Student: Which surface of the target does the binder cover? The target is a DUF5082 domain-containing protein from Peribacillus deserti: MMTNEKILELYNEFNDLKELETAQSSYISELRAEQAHIKSVMELSYSWRSGKGYEAFSEELEQYFQDFSTKIDSLQSLVGDIQNAIKDLETRIQRAMQELMNNVST

The starting design is an 83-residue minibinder: DDDDDDEEDDDEIFRRVFRRAGIRPAKARSLFFRYRNRLQILRFLEVFLEVTDDPEKRKQGKELLKEDEEVIEKYRKELALFR

Here is the predicted structure of the unmutated complex.
């Protein structure tokens, strides 16, 4: 049975997921800025191969960059899952509103 | 039946916990990762500056290191708000 209270619960859950999506997307954006900073340090080392241990340094920094990038990809996938849940919830709300309107129609 | 009733109660509890846990832990996780990232980059820059022979790259590296020290202090202060 579709009621105003049940629709409100769905809408509250929708709003909660929207807040989470926003927070996670913002934090991913901040991590992408950190990724760009890592890349700046990598580029500092690329053009001028100076000093001892450059090869080991470069390998470690590149591995660090790849690990950081993989972490961002995992977080982006989580945001995608949240977005899919929001889309499903929008459909459920639309269905619930239609059911309520059908029950009230004269 | 039981699941429908439990699901509604669980939904209210889930939303309360998820909202607090999801937003605040995500913010804390992002800040912590960014802080650790800057600490690690500071280490890379220190190594780079010890070994580089190029005066231009040394100057650029020192500027980045100074910027990272300032950002690290900012993040450290922000992390204290979660403790």
């Amino acid at each position: 049975m579709m009621t105003n209270e049940k629709i409100l619960e769905l809408y509250n859950e929708f709003n909660d997921l929207k807040e989470l999506e926003t927070a996670q997307s913002s934090y991913i954006s901040e991590l992408r800025a950190e990724q760009a900073h890592i890349k700046s340090v990598m580029e500092l080392s690329y053009s001028w191969r100076s000093g001892k241990g450059y090869e080991a340094f470069s390998e470690e920094l590149e591995q660090y960059f790849q690990d950081f990038s993989t972490k961002i990809d995992s977080l982006q996938s989580l945001v995608g899952d949240i977005q899919n849940a929001i889309k499903d919830l929008e459909t459920r709300i639309q269905r619930a509103m239609q059911e309520l309107m059908n029950n009230v129609s004269t | 039946d039981d699941d429908d009733d439990d699901e509604e109660d669980d939904d209210e509890i889930f939303r309360r916990v998820f909202r607090r846990a999801g937003i605040r832990p995500a913010k804390a996780r992002s800040l912590f990762f960014r802080y650790r990232n800057r600490l690690q980059i500071l280490r890379f820059l220190e190594v780079f500056l010890e070994v580089t022979d190029d005066p231009e790259k040394r100057k650029q590296g020192k500027e980045l290191l100074k910027e990272d020290e300032e950002v690290i202090e900012k993040y450290r202060k922000e992390l204290a708000l979660f403790r």

Tutor: It covers a long helical face, with nonpolar patches flanking the target's polar Glu30, Glu34 and His37. All structures and effects on binding here are computed, not measured.

Student: Each trial alters the parent sequence, the best binder so far. With asparagine 37 to glutamine and aspartate 54 to phenylalanine, would it hold on more firmly?

Tutor: No, far less firmly, the prediction says. Asn37 hydrogen-bonds to target Glu34 and Tyr64, while Asp54 has no lasting contact. The variant cannot be placed reliably, so the cause is uncertain.

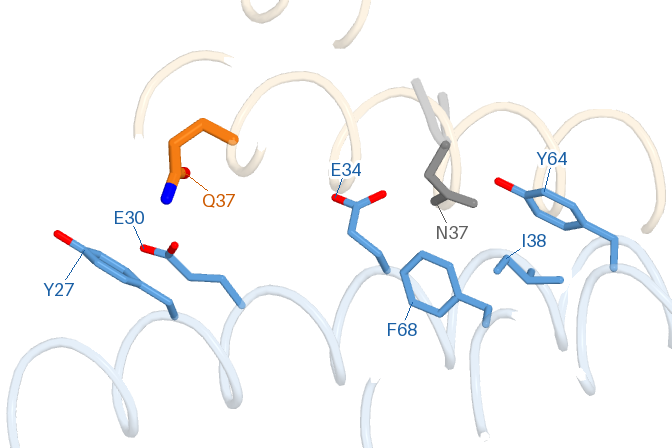
Asparagine 37 to glutamine, overlaid on the parent pose near target Glu34 and Tyr64, with the old side chain gray, the new orange and the target blue. Here and below, any dashes link polar atoms that lie close in one sampled model; some don't hold up in repeat predictions, and the text doesn't count them.

Student: Does binding survive arginine 15 to lysine, phenylalanine 18 to alanine and lysine 27 to arginine intact?

Tutor: No, predicted binding weakens. Phe18 and Lys27 normally meet target Leu20 and Tyr27, respectively. Losing the ring may matter, but no dependable structure shows it.

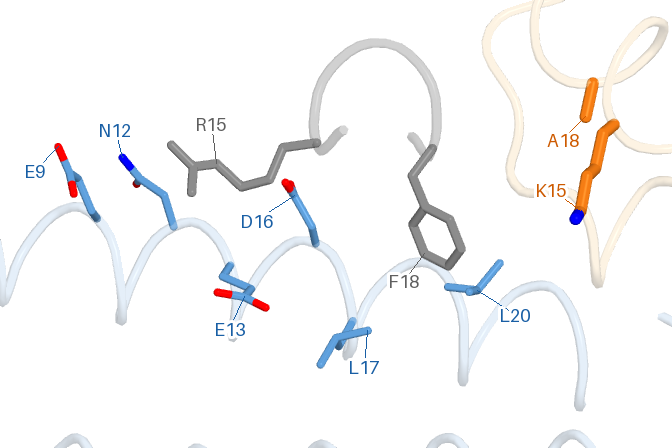
Arginine 15 to lysine and phenylalanine 18 to alanine, overlaid near target Asp16 and Leu20.

Student: Do glutamate 8 to arginine and arginine 36 to alanine weaken or strengthen the association?

Tutor: Neither, as modelled. Both original residues only graze the target, and neither replacement makes stable contact. The parent sequence stays.

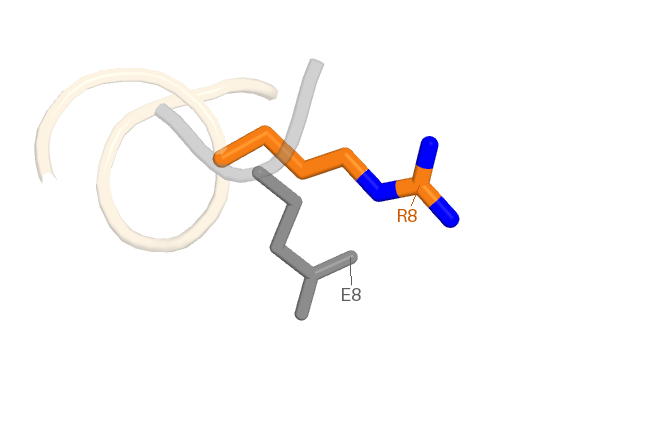
Glutamate 8 to arginine, with the old binder overlaid on the new pose.

Student: Would isoleucine 41 to valine and phenylalanine 44 to leucine give a firmer hold?

Tutor: No, a looser one is expected. Ile41 lies against target His37 and Ile38, and Phe44 against target Phe57, Leu61 and Tyr64. Smaller side chains may underfill this surface, though the variant's placement is uncertain.

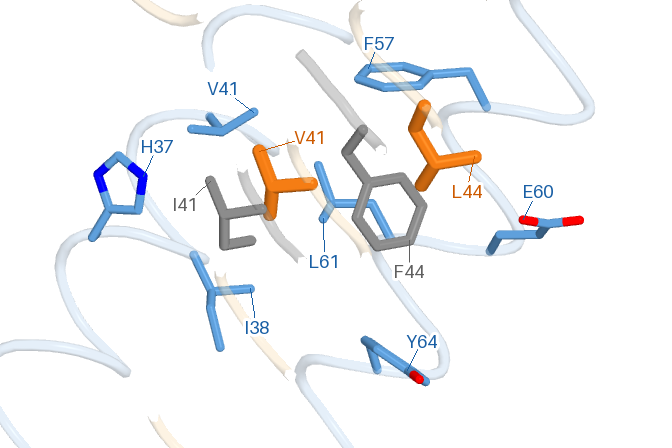
Isoleucine 41 to valine and phenylalanine 44 to leucine, near target Ile38 and Phe57.

Student: Does binding withstand glutamate 8 to leucine, aspartate 9 to serine and leucine 64 to lysine?

Tutor: Yes, it is predicted to improve, and this becomes the parent sequence. Leu64 only brushes the target, whereas Lys64 rests on target Leu44 and hydrogen-bonds to target Ser40. Leu8 and Ser9 make no lasting contact, but may still contribute.

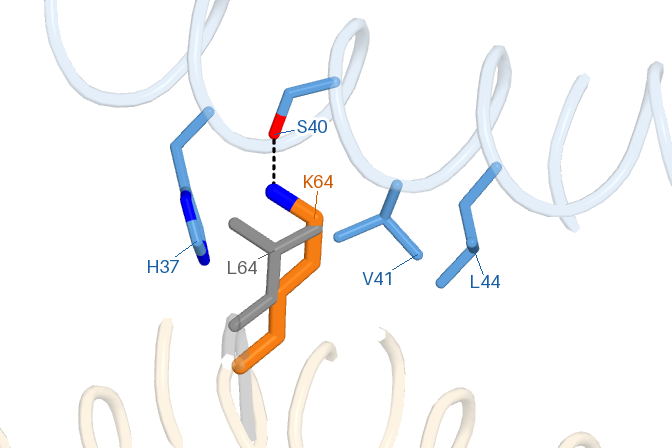
Leucine 64 to lysine, near target Ser40 and Leu44.

Student: Do arginine 19 to tyrosine and isoleucine 23 to valine loosen or tighten the association?

Tutor: They tighten it in the prediction, and both are kept. Tyr19 meets target Asp16, where Arg19 by now has no stable contact. Val23 retains target Glu19 and adds Leu20 and Ala23, suggesting a closer fit. Binder Glu12 also gains a salt bridge to target Arg92.

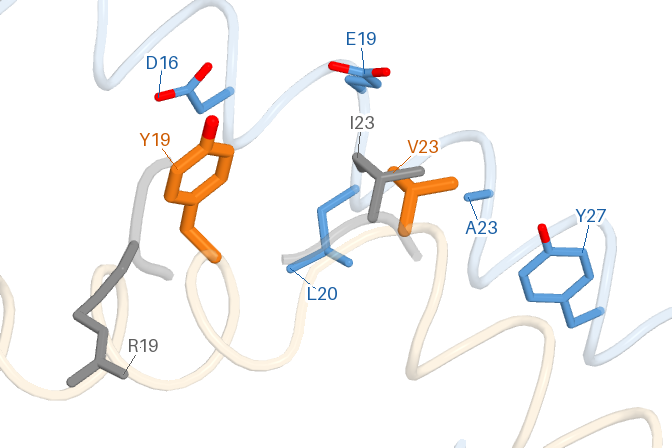
Arginine 19 to tyrosine and isoleucine 23 to valine, near target Asp16, Leu20 and Ala23.

Student: With glutamate 12 to glycine and alanine 26 to isoleucine, would the binder grip more firmly?

Tutor: Yes, the computed grip is firmer, and both join the parent sequence. Ala26 touches only target Tyr27; Ile26 also reaches target Leu20 and Ala23. That added nonpolar contact may outweigh losing Glu12's salt bridge, although neither replacement is tested alone.

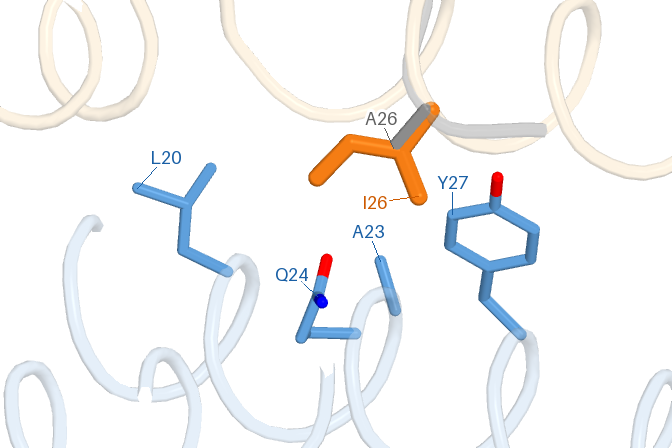
Alanine 26 to isoleucine, near target Leu20, Ala23 and Tyr27.

Student: Does binding survive asparagine 37 to phenylalanine and aspartate 68 to glutamate intact?

Tutor: No, predicted binding weakens sharply, leaving no trustworthy structure. Phenylalanine cannot supply Asn37's hydrogen bonds, and lengthening Asp68 might disturb its bond to target His37.

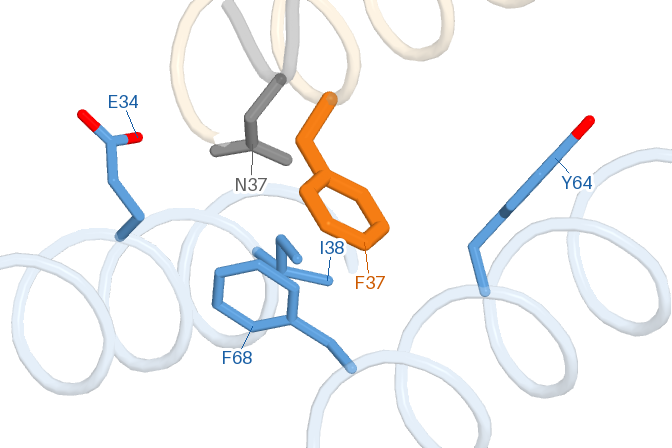
Asparagine 37 to phenylalanine, near target Glu34 and Tyr64.

Student: Do phenylalanine 44 to arginine and lysine 64 to glutamate weaken or strengthen the association?

Tutor: They greatly weaken the modelled association, and the binder shifts. Of target Phe57, Glu60, Leu61 and Tyr64, Arg44 keeps only Phe57; charge probably suits this largely oily patch poorly. Glu64 hydrogen-bonds to target His37 instead of Ser40.

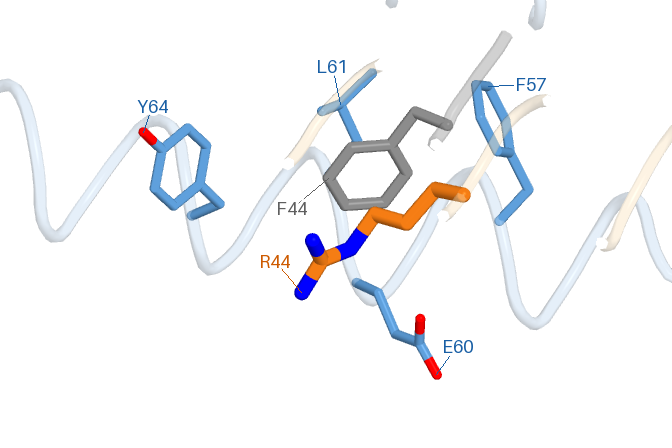
Phenylalanine 44 to arginine, near target Phe57, Leu61 and Tyr64.

Student: Would asparagine 37 to histidine and arginine 38 to serine make the hold firmer?

Tutor: No, it is predicted to be much looser. The new histidine keeps the hydrogen bond to target Tyr64 but not Glu34. Ser38 loses arginine's salt bridge to that same glutamate and its bond to target His37, probably leaving both short of partners.

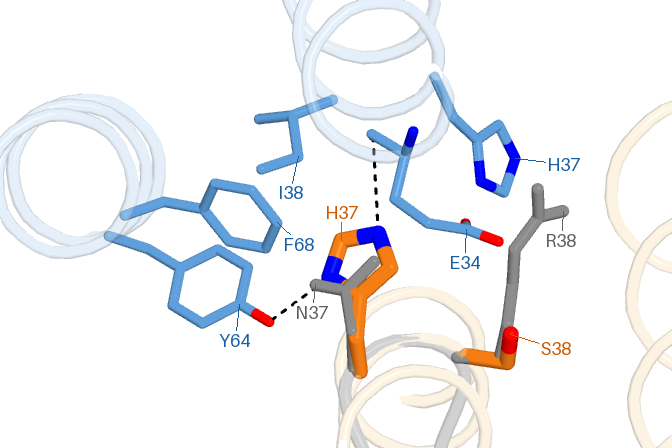
Asparagine 37 to histidine and arginine 38 to serine, near target Glu34 and His37.

Student: Does binding stay intact after phenylalanine 44 to asparagine and aspartate 68 to asparagine?

Tutor: No, computed binding falls steeply. Small, polar Asn44 reaches only target Leu61, and Asn68 loses the hydrogen bond to target His37. Either loss could matter.

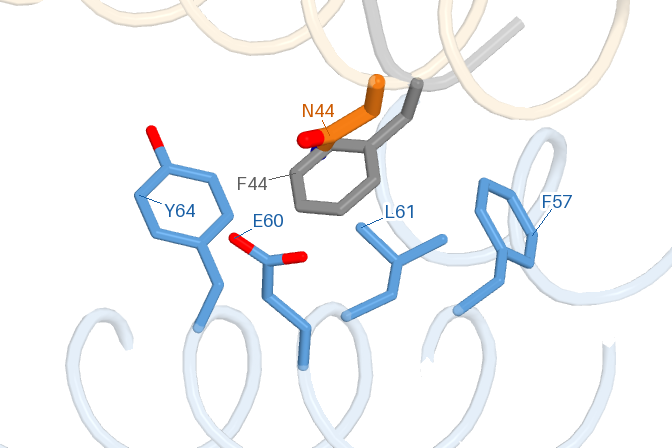
Phenylalanine 44 to asparagine, near target Phe57 and Leu61.

Student: Is the association weaker or stronger with tyrosine 19 to histidine, arginine 34 to methionine and asparagine 37 to glutamine?

Tutor: Far weaker, by prediction. Neutral Met34 loses the salt bridge to target Glu30, and the longer Gln37 hydrogen-bonds to target Tyr64 but not Glu34. Tyr19 has little contact left to lose.

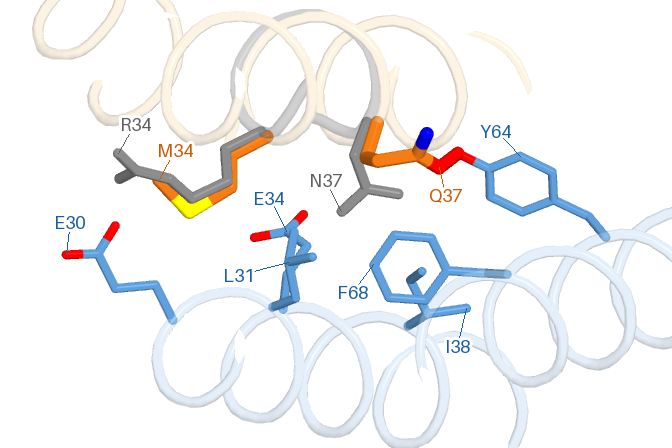
Arginine 34 to methionine and asparagine 37 to glutamine, near target Glu30 and Glu34.

Student: Would the binder hold more firmly with arginine 29 to leucine and valine 51 to serine?

Tutor: No, the expected hold is about the same, so neither is kept. Like their predecessors, Leu29 touches target Tyr27 and Ser51 touches target Trp48, suggesting tolerant positions.

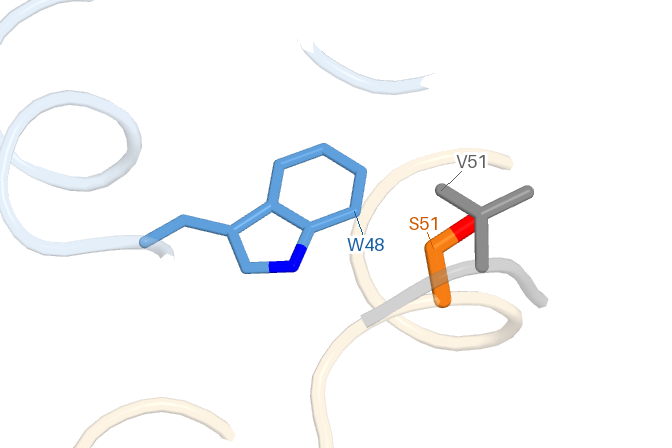
Valine 51 to serine, near target Trp48.

Student: Does binding survive phenylalanine 48 to leucine and lysine 57 to arginine?

Tutor: Yes, about intact as modelled, and the parent sequence stands. Leu48 loses target Leu44 but still covers Ser45, Trp48 and Phe57, which may suffice. Arg57 rests against target Ser47 and Trp48 without lysine's hydrogen bond.

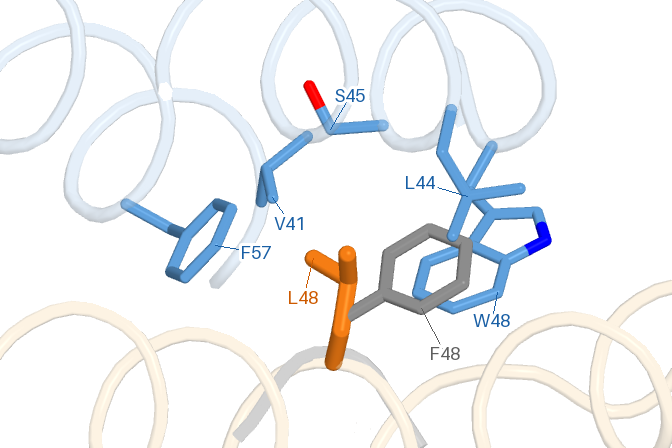
Phenylalanine 48 to leucine, near target Trp48 and Phe57.

Student: Do phenylalanine 18 to methionine and valine 51 to alanine weaken or strengthen the association?

Tutor: Neither, by prediction, and they are set aside. Met18 loses contact with target Leu20 at little apparent cost, while Ala51 still meets target Trp48.

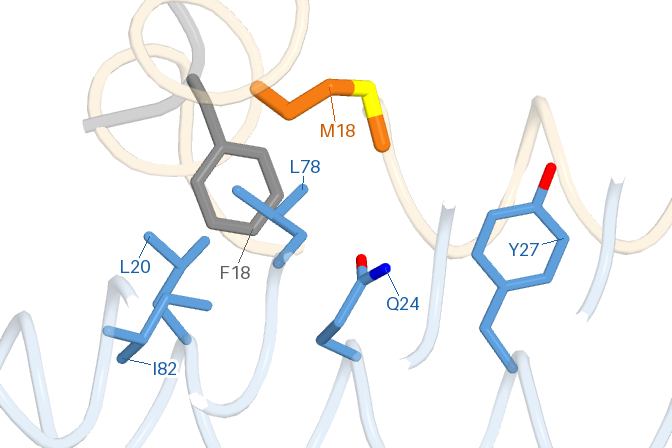
Phenylalanine 18 to methionine, near target Leu20.

Student: Would phenylalanine 18 to tryptophan and lysine 64 to tyrosine give a firmer grip?

Tutor: No, the computed grip is similar, and the parent sequence remains. Trp18 adds contact with target Leu78, while Tyr64 lies against target Ser40 and Leu44 without the hydrogen bond. The effects may be small or may cancel.

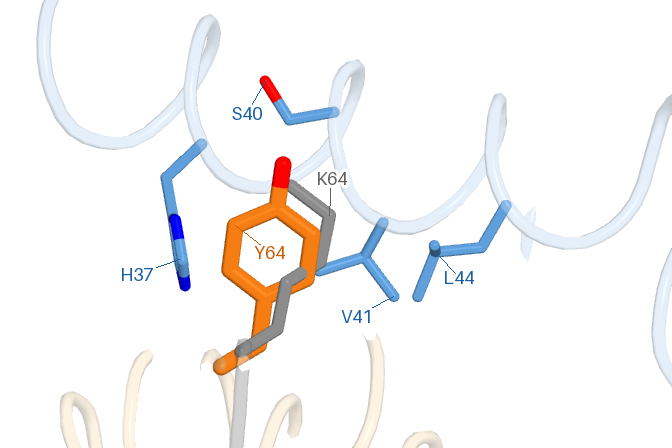
Lysine 64 to tyrosine, near target Ser40 and Leu44.

Student: Which design is best overall?

Tutor: The one carrying Leu8, Ser9, Gly12, Tyr19, Val23, Ile26 and Lys64, predicted to bind far better than the start: DDDDDDELSDDGIFRRVFYRAGVRPIKARSLFFRYRNRLQILRFLEVFLEVTDDPEKRKQGKEKLKEDEEVIEKYRKELALFR

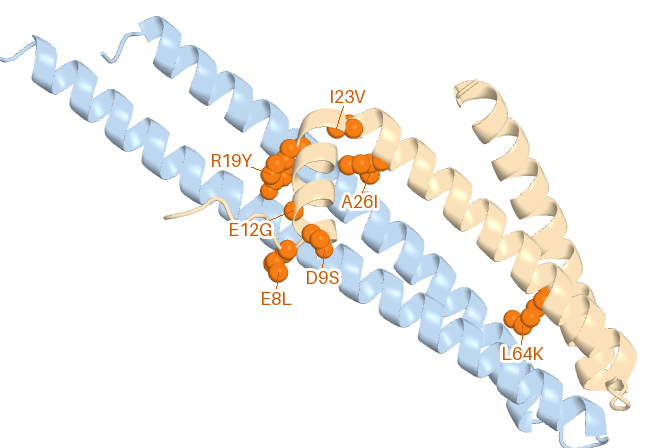
The final complex, with the target pale blue, the binder pale orange and the changed side chains as orange spheres.

Student: What does this target want from a binder?

Tutor: The predictions favor a matched polar center with nonpolar flanks, though grouped replacements make individual roles inferences. Centrally, binder Arg34 pairs with target Glu30, Asn37's short amide bridges target Glu34 and Tyr64, Arg38 engages target Glu34 and His37, and Asp68 bonds to that histidine too.

On one flank, they favor aromatic Phe44 and bulky, nonpolar Ile41, with phenylalanine or leucine at binder position 48 and lysine or tyrosine at 64 reaching target Ser40. On the other, they favor branched Val23 and Ile26 around target Ala23. Binder positions 18, 29, 36 and 51 tolerate some variation. Avoid enlarging Asn37, removing the central charges, or making Phe44 smaller, polar or charged.